# Side-chain substitutions in a minibinder against a DUF2442 protein

The target was a DUF2442 domain-containing protein from an unclassified Pseudoalteromonas.

Target sequence: MSELSVKSAEHKIGHILDIEFNDGHHECVDFSKFIFTNGHADYDKYKSISEFLKYEIIDGNLNWDDYRMLFPVDDLYHNKIVKNN

Starting binder sequence: SELERELEEIIDELAEAENEEEFERVINRKLLRLFDRIFKRLGLDMYDVEYQQEIRELIRKLKRVFKESEPEELKREFQEIFQEFLDKIRRYQ

In silico complex, binder last:
Amino acid sequence: MSELSVKSAEHKIGHILDIEFNDGHHECVDFSKFIFTNGHADYDKYKSISEFLKYEIIDGNLNWDDYRMLFPVDDLYHNKIVKNN
Amino acid sequence: SELERELEEIIDELAEAENEEEFERVINRKLLRLFDRIFKRLGLDMYDVEYQQEIRELIRKLKRVFKESEPEELKREFQEIFQEFLDKIRRYQ
């Protein structure tokens, strides 16, 4: 079985992407909580929707600005990118 | 340990990559997945901004060495970079 990977992504509304995985699964992931609550200036640019949408899919991973912002594929798949503390 | 063996195998693959595309593929398909497993095994939140910054810095250093260093130095330089990274992560333990 090939490794789970991101096949495509489609912008929905706000900071929500509909992510298609290589097994045909779709997951709508909301990145706003991470972007607005991480407390680090490096991610402030992504509060802008236009900057947020400049991601790339590189070898099955979502990638912002050359590894500046990354999310493990498994966490995207299970919709678990928000810190659970 | 098993994770250390996997890391050494990834280091070998990075040093043996023939071009940047192959190098990036190893990063995205193997290295980042290994880091996900490491952080989860250690109970560390990979989304903490400090960890994200350390991972980005690690990748930037690896890419710089790949582009600028002699092929025969790649493995040694990668090993030093990874050791420095792991030492930083271990201090959060």
């Amino acid at each position: 079985m090939s490794e789970l990977s991101v096949k495509s992504a489609e912008h929905k509304i706000g900071h929500i992407l509909d992510i298609e995985f290589n097994d045909g699964h779709h997951e709508c992931v909301d990145f706003s909580k991470f972007i607005f609550t991480n407390g680090h200036a490096d991610y402030d640019k992504y509060k802008s929707i236009s900057e947020f949408l400049k991601y790339e899919i590189i070898d099955g991973n979502l990638n912002w600005d050359d590894y500046r912002m990354l999310f493990p594929v498994d966490d995207l798949y299970h919709n678990k990118i928000v810190k659970n503390n | 340990s098993e994770l250390e063996r996997e890391l050494e195998e990834i280091i070998d693959e990075l040093a043996e990559a023939e071009n940047e595309e192959e190098f990036e593929r190893v990063i995205n398909r193997k290295l980042l997945r290994l880091f996900d497993r490491i952080f989860k095994r250690l109970g560390l939140d990979m989304y903490d901004v400090e960890y994200q910054q350390e991972i980005r810095e690690l990748i930037r250093k690896l890419k710089r060495v790949f582009k600028e260093s002699e092929p025969e130095e790649l493995k040694r330089e990668f090993q030093e970079i990874f050791q420095e990274f792991l030492d930083k992560i271990r201090r959060y333990q």

All structures and binding effects described here were predicted by computation, and none was measured in a laboratory.

1. The first mutant combined Glu24→Val, Arg29→Asn and Arg33→His in the binder's second helix. Glu24 had hydrogen-bonded to target Tyr67, Arg29 had grazed target Asp59, and Arg33 had formed a salt bridge with target Glu3. Computationally, the mutant bound very unfavorably compared with the starting design. It could not be placed reliably on the target, so the cost could not be assigned to any one substitution.

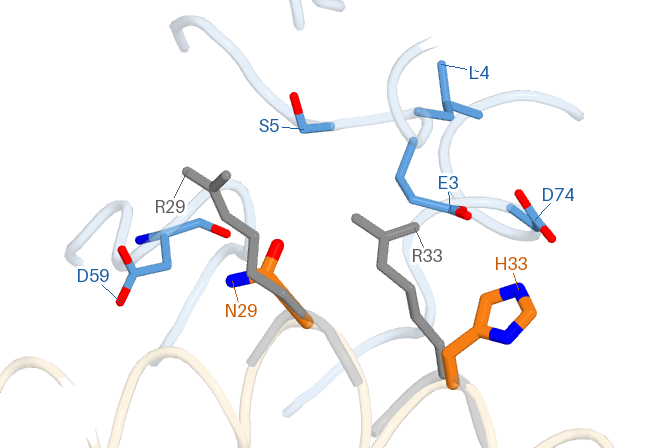
Arg29→Asn and Arg33→His, overlaid on the earlier design's pose near target Glu3, Leu4 and Asp59, with old side chains gray, new ones orange and target residues blue. Each close-up shows one of several predicted models, with close polar atoms joined by dashes; the discussion ignores those that don't recur across predictions.

2. Glu24→Gln and Asp36→Ser removed two acids from the second helix. Glu24 had lain against target Tyr67 near Asp66, and Asp36 against target Pro72 near Asp75. The predicted result was that binding deteriorated. Both new side chains made only glancing contact, and binder Asn28 lost its side-chain hydrogen bond to target Asn61. The lost contacts probably outweighed any relief of charge repulsion.

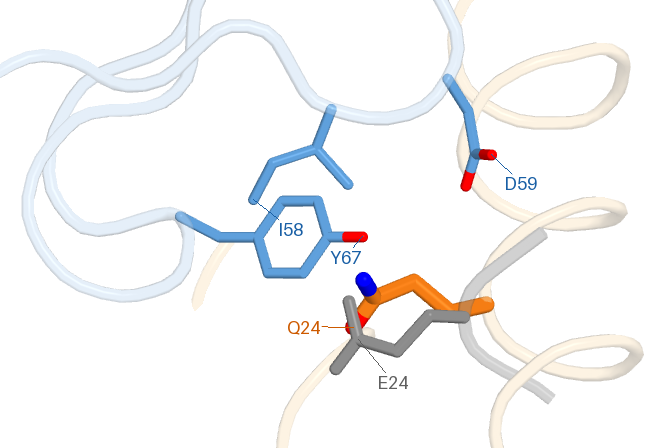
Glu24→Gln beside target Ile58, Asp59 and Tyr67.

3. Leu32→Asn and Tyr47→Ser introduced small polar groups. Leu32, in the second helix, had touched target Tyr67 and Leu70, while Tyr47, in the following loop, had covered target Phe34, Phe71, Pro72 and Ile81. The complex was likely much looser than with the starting design. No dependable binding arrangement emerged, plausibly because neither replacement could cover these nonpolar surfaces.

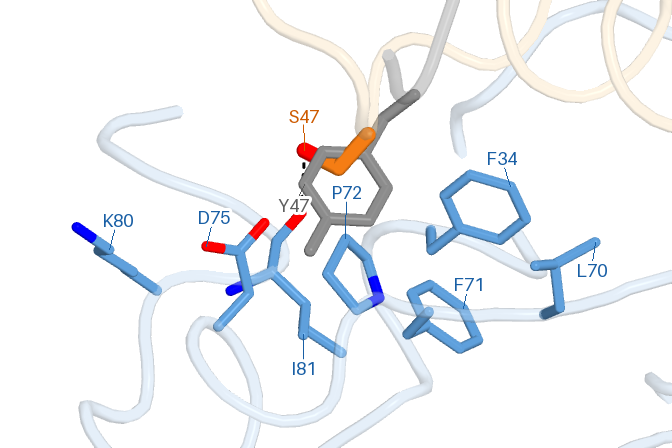
Tyr47→Ser near target Phe34, Phe71, Pro72 and Ile81.

4. Arg25→Asp and Asn28→Phe altered the second helix. Both original residues had touched target Asp59, and Asn28 had also hydrogen-bonded to target Asn61 and Tyr67. In the model, this mutant bound far less favorably than the starting design. Its position on the target was uncertain. Placing an acid near target Asp59 and removing the binder's hydrogen-bonding amide could both have contributed.

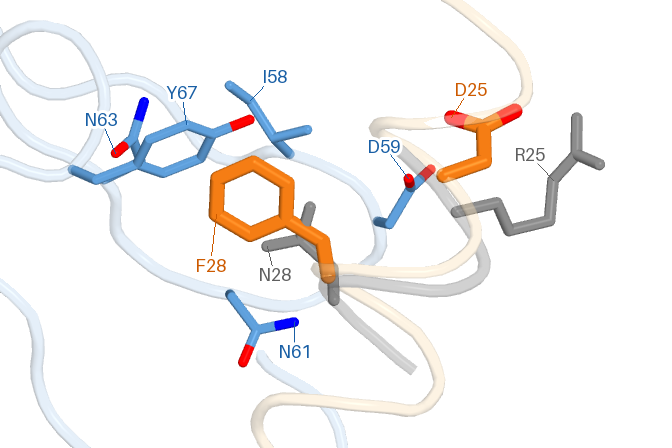
Asn28→Phe and Arg25→Asp near target Asp59, Asn61 and Tyr67.

5. Leu32→Val shortened the side chain facing target Tyr67 and Leu70, while Asp48→Ala changed a loop residue that had brushed target Lys83. Predicted binding deteriorated sharply. Val32 reached only Leu70, Ala48 made no lasting contact, and binder Asn28 lost contact with target Ile58 and its side-chain hydrogen bond to Asn61. The shorter valine may have supported this part of the interface less well.

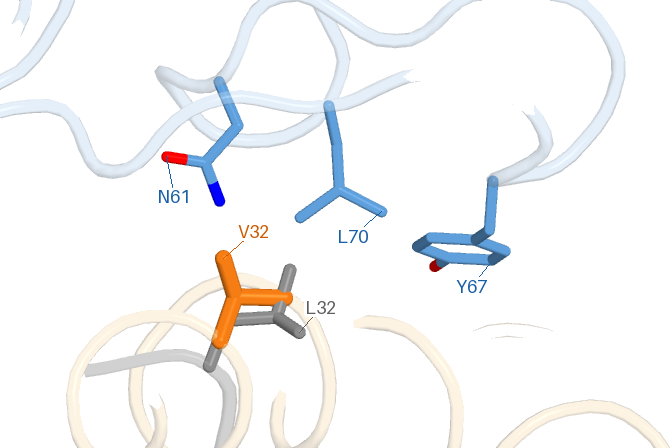
Leu32→Val beside target Asn61, Tyr67 and Leu70.

6. Glu24→Asp was paired with Ile59→Phe in the third helix. Both original residues had rested against target Tyr67. The resulting complex was likely far looser than with the starting design. Asp24 kept the hydrogen bond to Tyr67 and Phe59 still touched its ring, but binder Leu32 no longer did. Crowding by phenylalanine was possible, although these modest changes did not explain so large an effect.

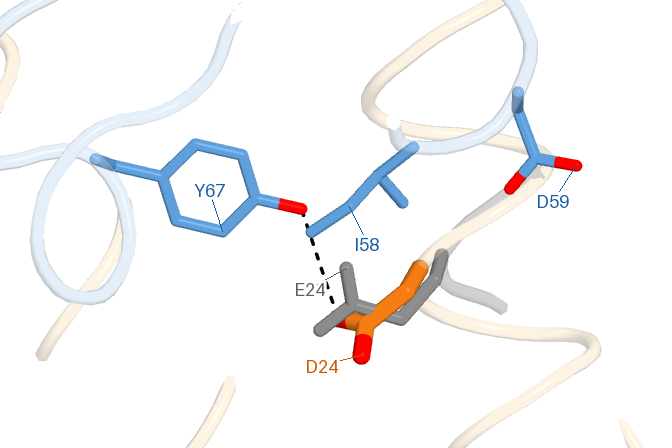
Glu24→Asp near target Ile58, Asp59 and Tyr67.

7. Tyr47→Val was combined with Ile55→Thr in the third helix. Tyr47 had spanned the nonpolar patch around target Phe71 and hydrogen-bonded to Asp75, whereas Ile55 had made no persistent target contact. Computationally, the mutant bound favorably compared with the starting design, and both substitutions were carried forward. Val47 touched target Phe71 and Pro72, and binder Gln53 gained a hydrogen bond to target Tyr43. A smaller nonpolar group may have let the third helix settle differently, though Thr55 could also have contributed.

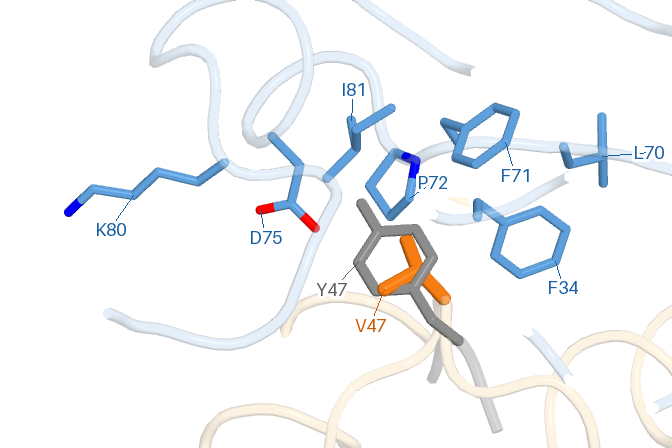
Tyr47→Val near target Phe71, Pro72, Asp75 and Ile81.

8. The next mutant carried Leu32→Val and Val47→Ile. In the best design so far, Leu32 touched target Leu70, and Val47 touched target Phe71 and Pro72. Binding was predicted to deteriorate. Val32 kept its contact, while Ile47 exchanged Phe71 for target Ile81. The larger residue may have fitted the patch less well, but valine at position 32 had now appeared in two weaker mutants and was also suspect.

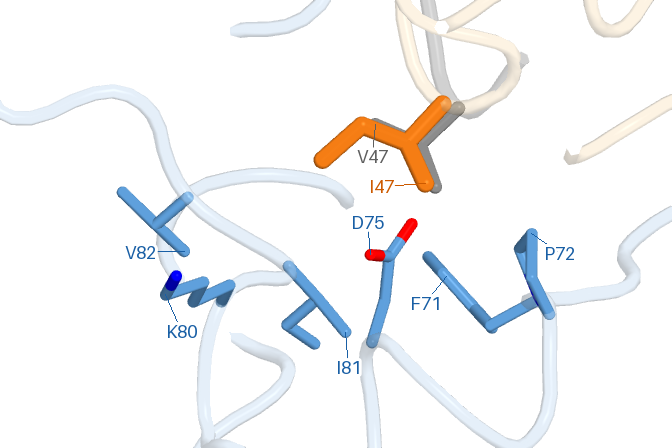
Val47→Ile near target Phe71, Pro72 and Ile81.

9. Asp45→Ser changed a loop residue that had touched target Lys83 and lain near Asp75. Gln53→Val changed a third-helix residue that had touched target His40 and hydrogen-bonded to Tyr43. The complex was likely tighter than with the best design so far, and both substitutions were retained. Val53 stayed against His40, binder Arg56 now hydrogen-bonded to Tyr43, and binder Val49 reached target Phe34. Removing a negative charge near Asp75 may have helped, as may the compact valine.

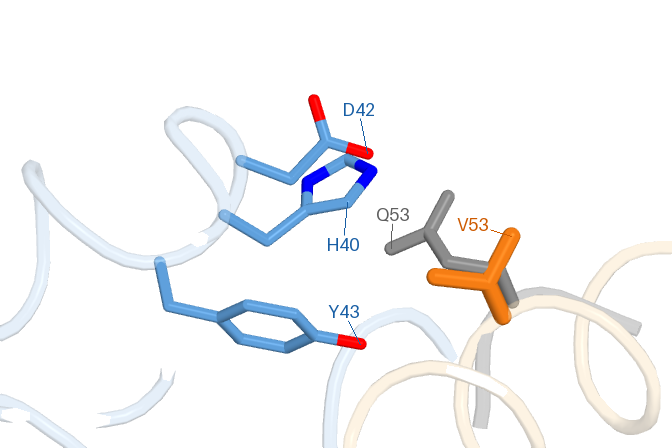
Gln53→Val beside target His40, Asp42 and Tyr43.

10. Val49→Pro and Arg56→Lys both lay in the third helix. Val49 had touched target Phe34, Asn38, His40 and Tyr43. Arg56 had formed a salt bridge with target Asp42 and hydrogen bonds to Tyr43 and the Arg68 backbone. In the model, the mutant bound unfavorably compared with the best design so far. Pro49 lost Tyr43, and Lys56 kept the salt bridge but neither hydrogen bond. Arginine's broad guanidinium group can serve several partners at once, which may have mattered here.

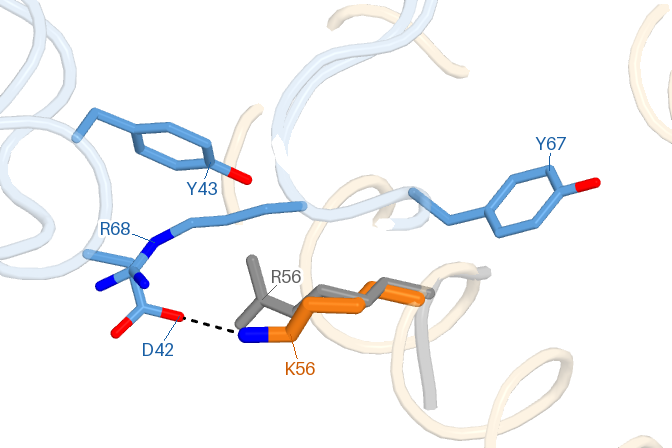
Arg56→Lys among target Asp42, Tyr43, Tyr67 and Arg68.

11. Asn28→Gln, Arg33→Lys and Asp36→Ala ran along the second helix. Asn28 had hydrogen-bonded to target Asn61 and Tyr67, Arg33 had paired with target Glu3, and Asp36 had touched target Pro72. The prediction was a large deterioration in binding. Gln28 preserved the hydrogen bonds and Ala36 still met Pro72, but Lys33 lost the salt bridge. Binder Lys40 also lost its salt bridges to target Asp74 and Asp75, suggesting that the cost extended beyond the substituted sites.

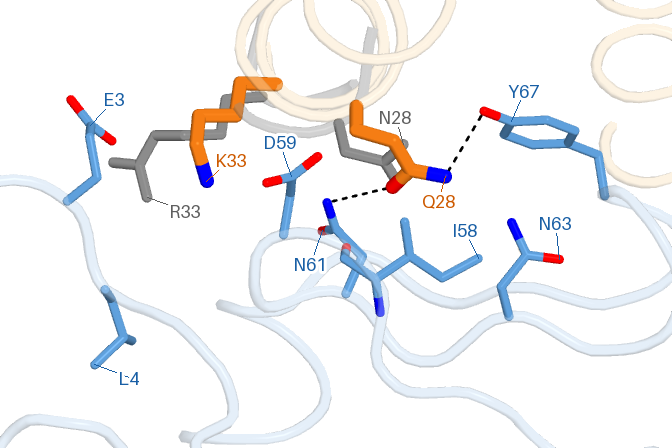
Asn28→Gln and Arg33→Lys near target Glu3, Asn61 and Tyr67.

12. This mutant combined Glu18→Lys, Leu32→Ile and Gln52→Met. Glu18 lay in a loop without lasting target contact, and Leu32 touched target Leu70. Gln52, in the third helix, touched target Phe34 and hydrogen-bonded to the Leu70 backbone. The complex was likely tighter than with the best design so far, and all three substitutions were carried forward. Ile32 reached target Tyr67 as well as Leu70, while Met52 nestled against target Phe34, Tyr43, Met69 and Phe71. Flexible, nonpolar methionine plausibly suited this largely aromatic pocket, although its contribution was not isolated. Lys18 made no lasting contact.

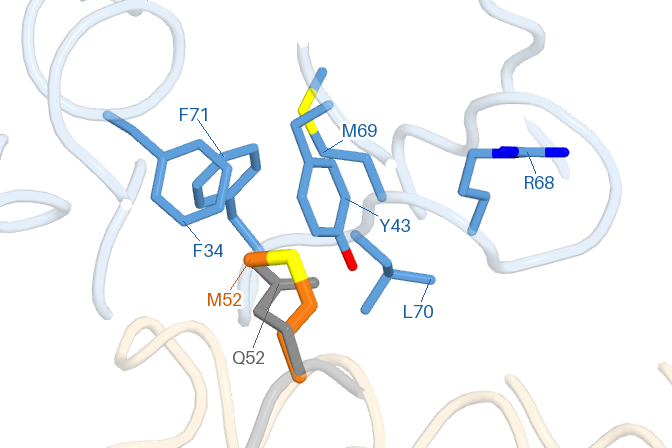
Gln52→Met among target Phe34, Tyr43, Met69 and Phe71.

13. Asp36→Gly and Asp48→Trp replaced residues that had touched target Pro72 and Lys83, respectively. Computationally, the mutant bound less favorably than the best design so far. Trp48 still met Lys83, but Gly36 left the interface and binder Arg33 lost its salt bridge to target Glu3. Glycine offers no side chain and tends to destabilize helices, either of which may have been costly.

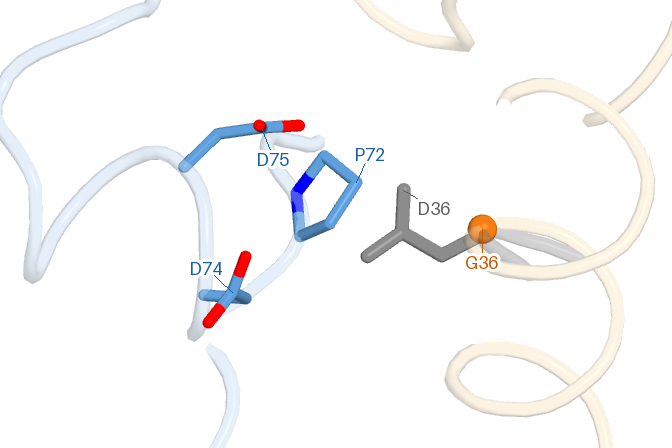
Asp36→Gly near target Pro72, Asp74 and Asp75.

14. Arg33→Ser was paired with Asp48→Glu. Arg33 had bonded to target Glu3 and the Leu4 backbone, and Asp48 had touched target Lys83. Predicted binding held steady, and the substitutions were not retained. Ser33 only grazed Glu3, while Glu48 remained against Lys83. The arginine's bonds therefore seemed dispensable in this setting, so their loss alone was unlikely to explain the earlier weaker mutants.

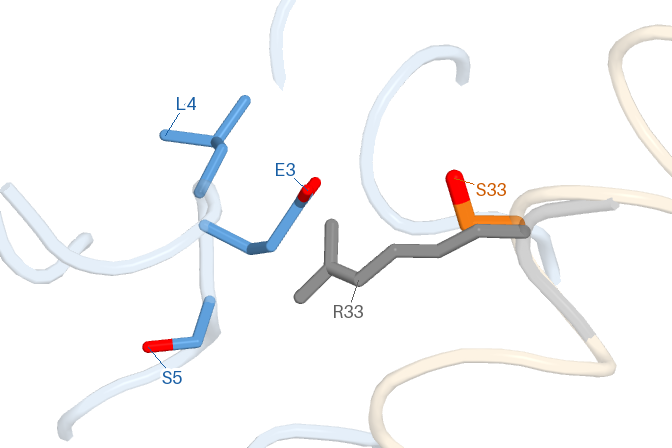
Arg33→Ser beside target Glu3, Leu4 and Ser5.

15. Asn28→Phe, Met46→Arg and Arg56→Tyr came next. Asn28 had hydrogen-bonded to target Asn61 and Tyr67, the loop residue Met46 had touched target Pro72, and Arg56 had paired with target Asp42. The complex was likely looser than with the best design so far. Phe28 touched more of the target but lacked the side-chain hydrogen bonds. Arg46 bonded to the target Leu70 backbone and Tyr56 to target Arg68, but the Asp42 salt bridge disappeared. The new contacts apparently did not make up for the lost polar ones.

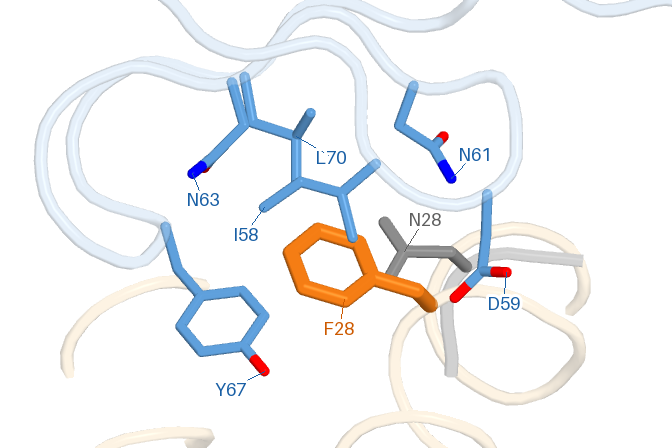
Asn28→Phe near target Ile58, Asp59, Asn61, Asn63 and Tyr67.

16. Glu24→Asp and Lys63→Arg both preserved charge. Glu24 had hydrogen-bonded to target Tyr67, and Lys63, in the third helix, had formed a salt bridge with target Asp66. In the model, the mutant bound comparably to the best design so far, and it was set aside. Arg63 maintained the salt bridge, while Asp24 made only slight contact. This tolerance of aspartate suggested that Ile59→Phe had been the greater liability in mutant 6, although the surrounding sequence differed.

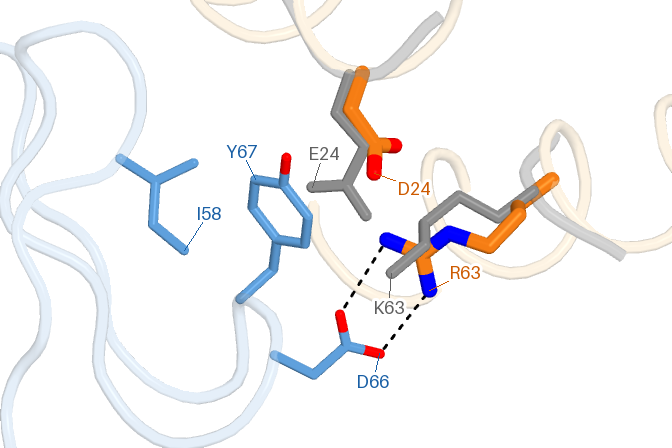
Glu24→Asp and Lys63→Arg near target Ile58, Asp66 and Tyr67.

17. Ser45→His and Val53→His changed residues that had grazed target Asp75 and rested against target His40, respectively. Binding was expected to deteriorate. His45 only brushed target Lys83, and His53 made weak contact with target His40, Asp42 and Tyr43. The polar ring at position 53 may have fitted less snugly than valine.

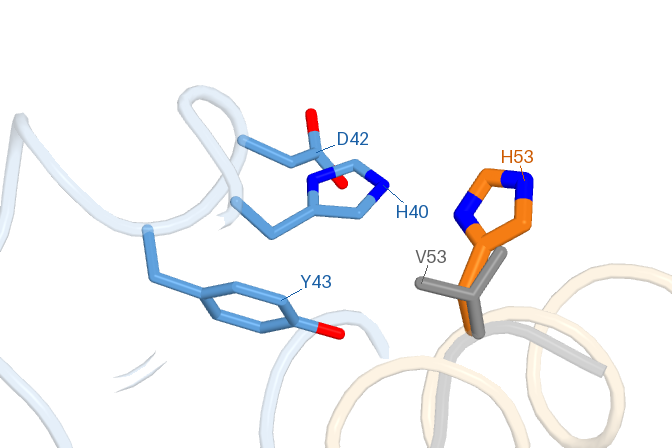
Val53→His beside target His40, Asp42 and Tyr43.

18. Glu24→Met, Ile27→Arg and Lys63→Leu altered another group of neighboring contacts. Glu24 and Ile27, in the second helix, had lain against target Tyr67, and Lys63 had paired with target Asp66. The complex was likely looser than with the best design so far. Arg27 took over the Asp66 salt bridge, but neither it nor Met24 covered Tyr67, and Leu63 left the interface. Binder Asn28 also lost its side-chain hydrogen bond to target Asn61. Relocating the salt bridge apparently could not offset these losses.

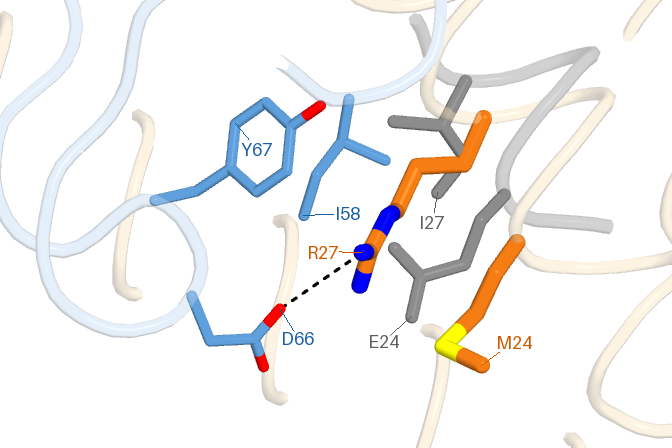
Glu24→Met and Ile27→Arg near target Ile58, Asp66 and Tyr67.

The best design overall was mutant 12, which carried Glu18→Lys, Leu32→Ile, Asp45→Ser, Tyr47→Val, Gln52→Met, Gln53→Val and Ile55→Thr. It was predicted to bind far better than the starting design, with a confidently modelled interface.

Final binder sequence: SELERELEEIIDELAEAKNEEEFERVINRKLIRLFDRIFKRLGLSMVDVEYMVETRELIRKLKRVFKESEPEELKREFQEIFQEFLDKIRRYQ

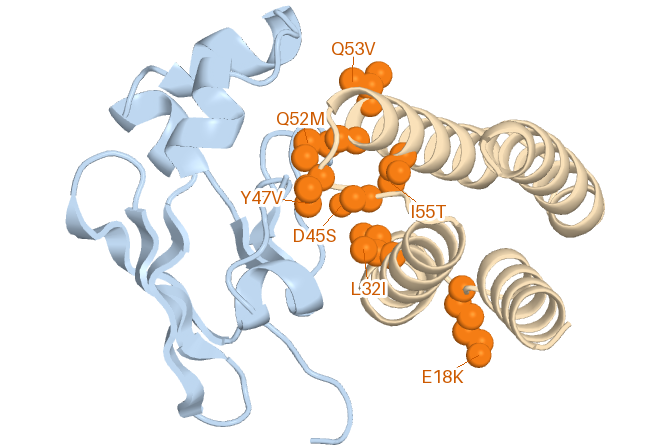
The final complex, with the target pale blue, the binder pale orange and the side chains that differ from the start shown as orange spheres.

The predictions favored a binder with well-fitted nonpolar side chains at two regions of this target. Around target Tyr67 and Leu70, these were isoleucines at binder positions 27, 32 and 59. Across target Phe34, His40, Tyr43, Met69 and Phe71, they were Met52 and compact valines at binder positions 47, 49 and 53.

The favored polar contacts were binder Asn28 with target Asn61 and Tyr67, binder Arg56 with target Asp42, and a basic residue at binder position 63 with target Asp66. Binder Lys40 also paired with target Asp74 and Asp75, though it was never substituted. The better-predicted designs kept an acid at binder position 24 and aspartate at 36, despite nearby target acids, and had serine in place of aspartate at 45.

The predictions argued against phenylalanine at binder positions 28 or 59, valine or asparagine at 32, very small residues at 36, histidine at 53, and replacement of Arg56. Because every mutant combined substitutions, these preferences were inferred from groups of changes, and no single residue's effect was established.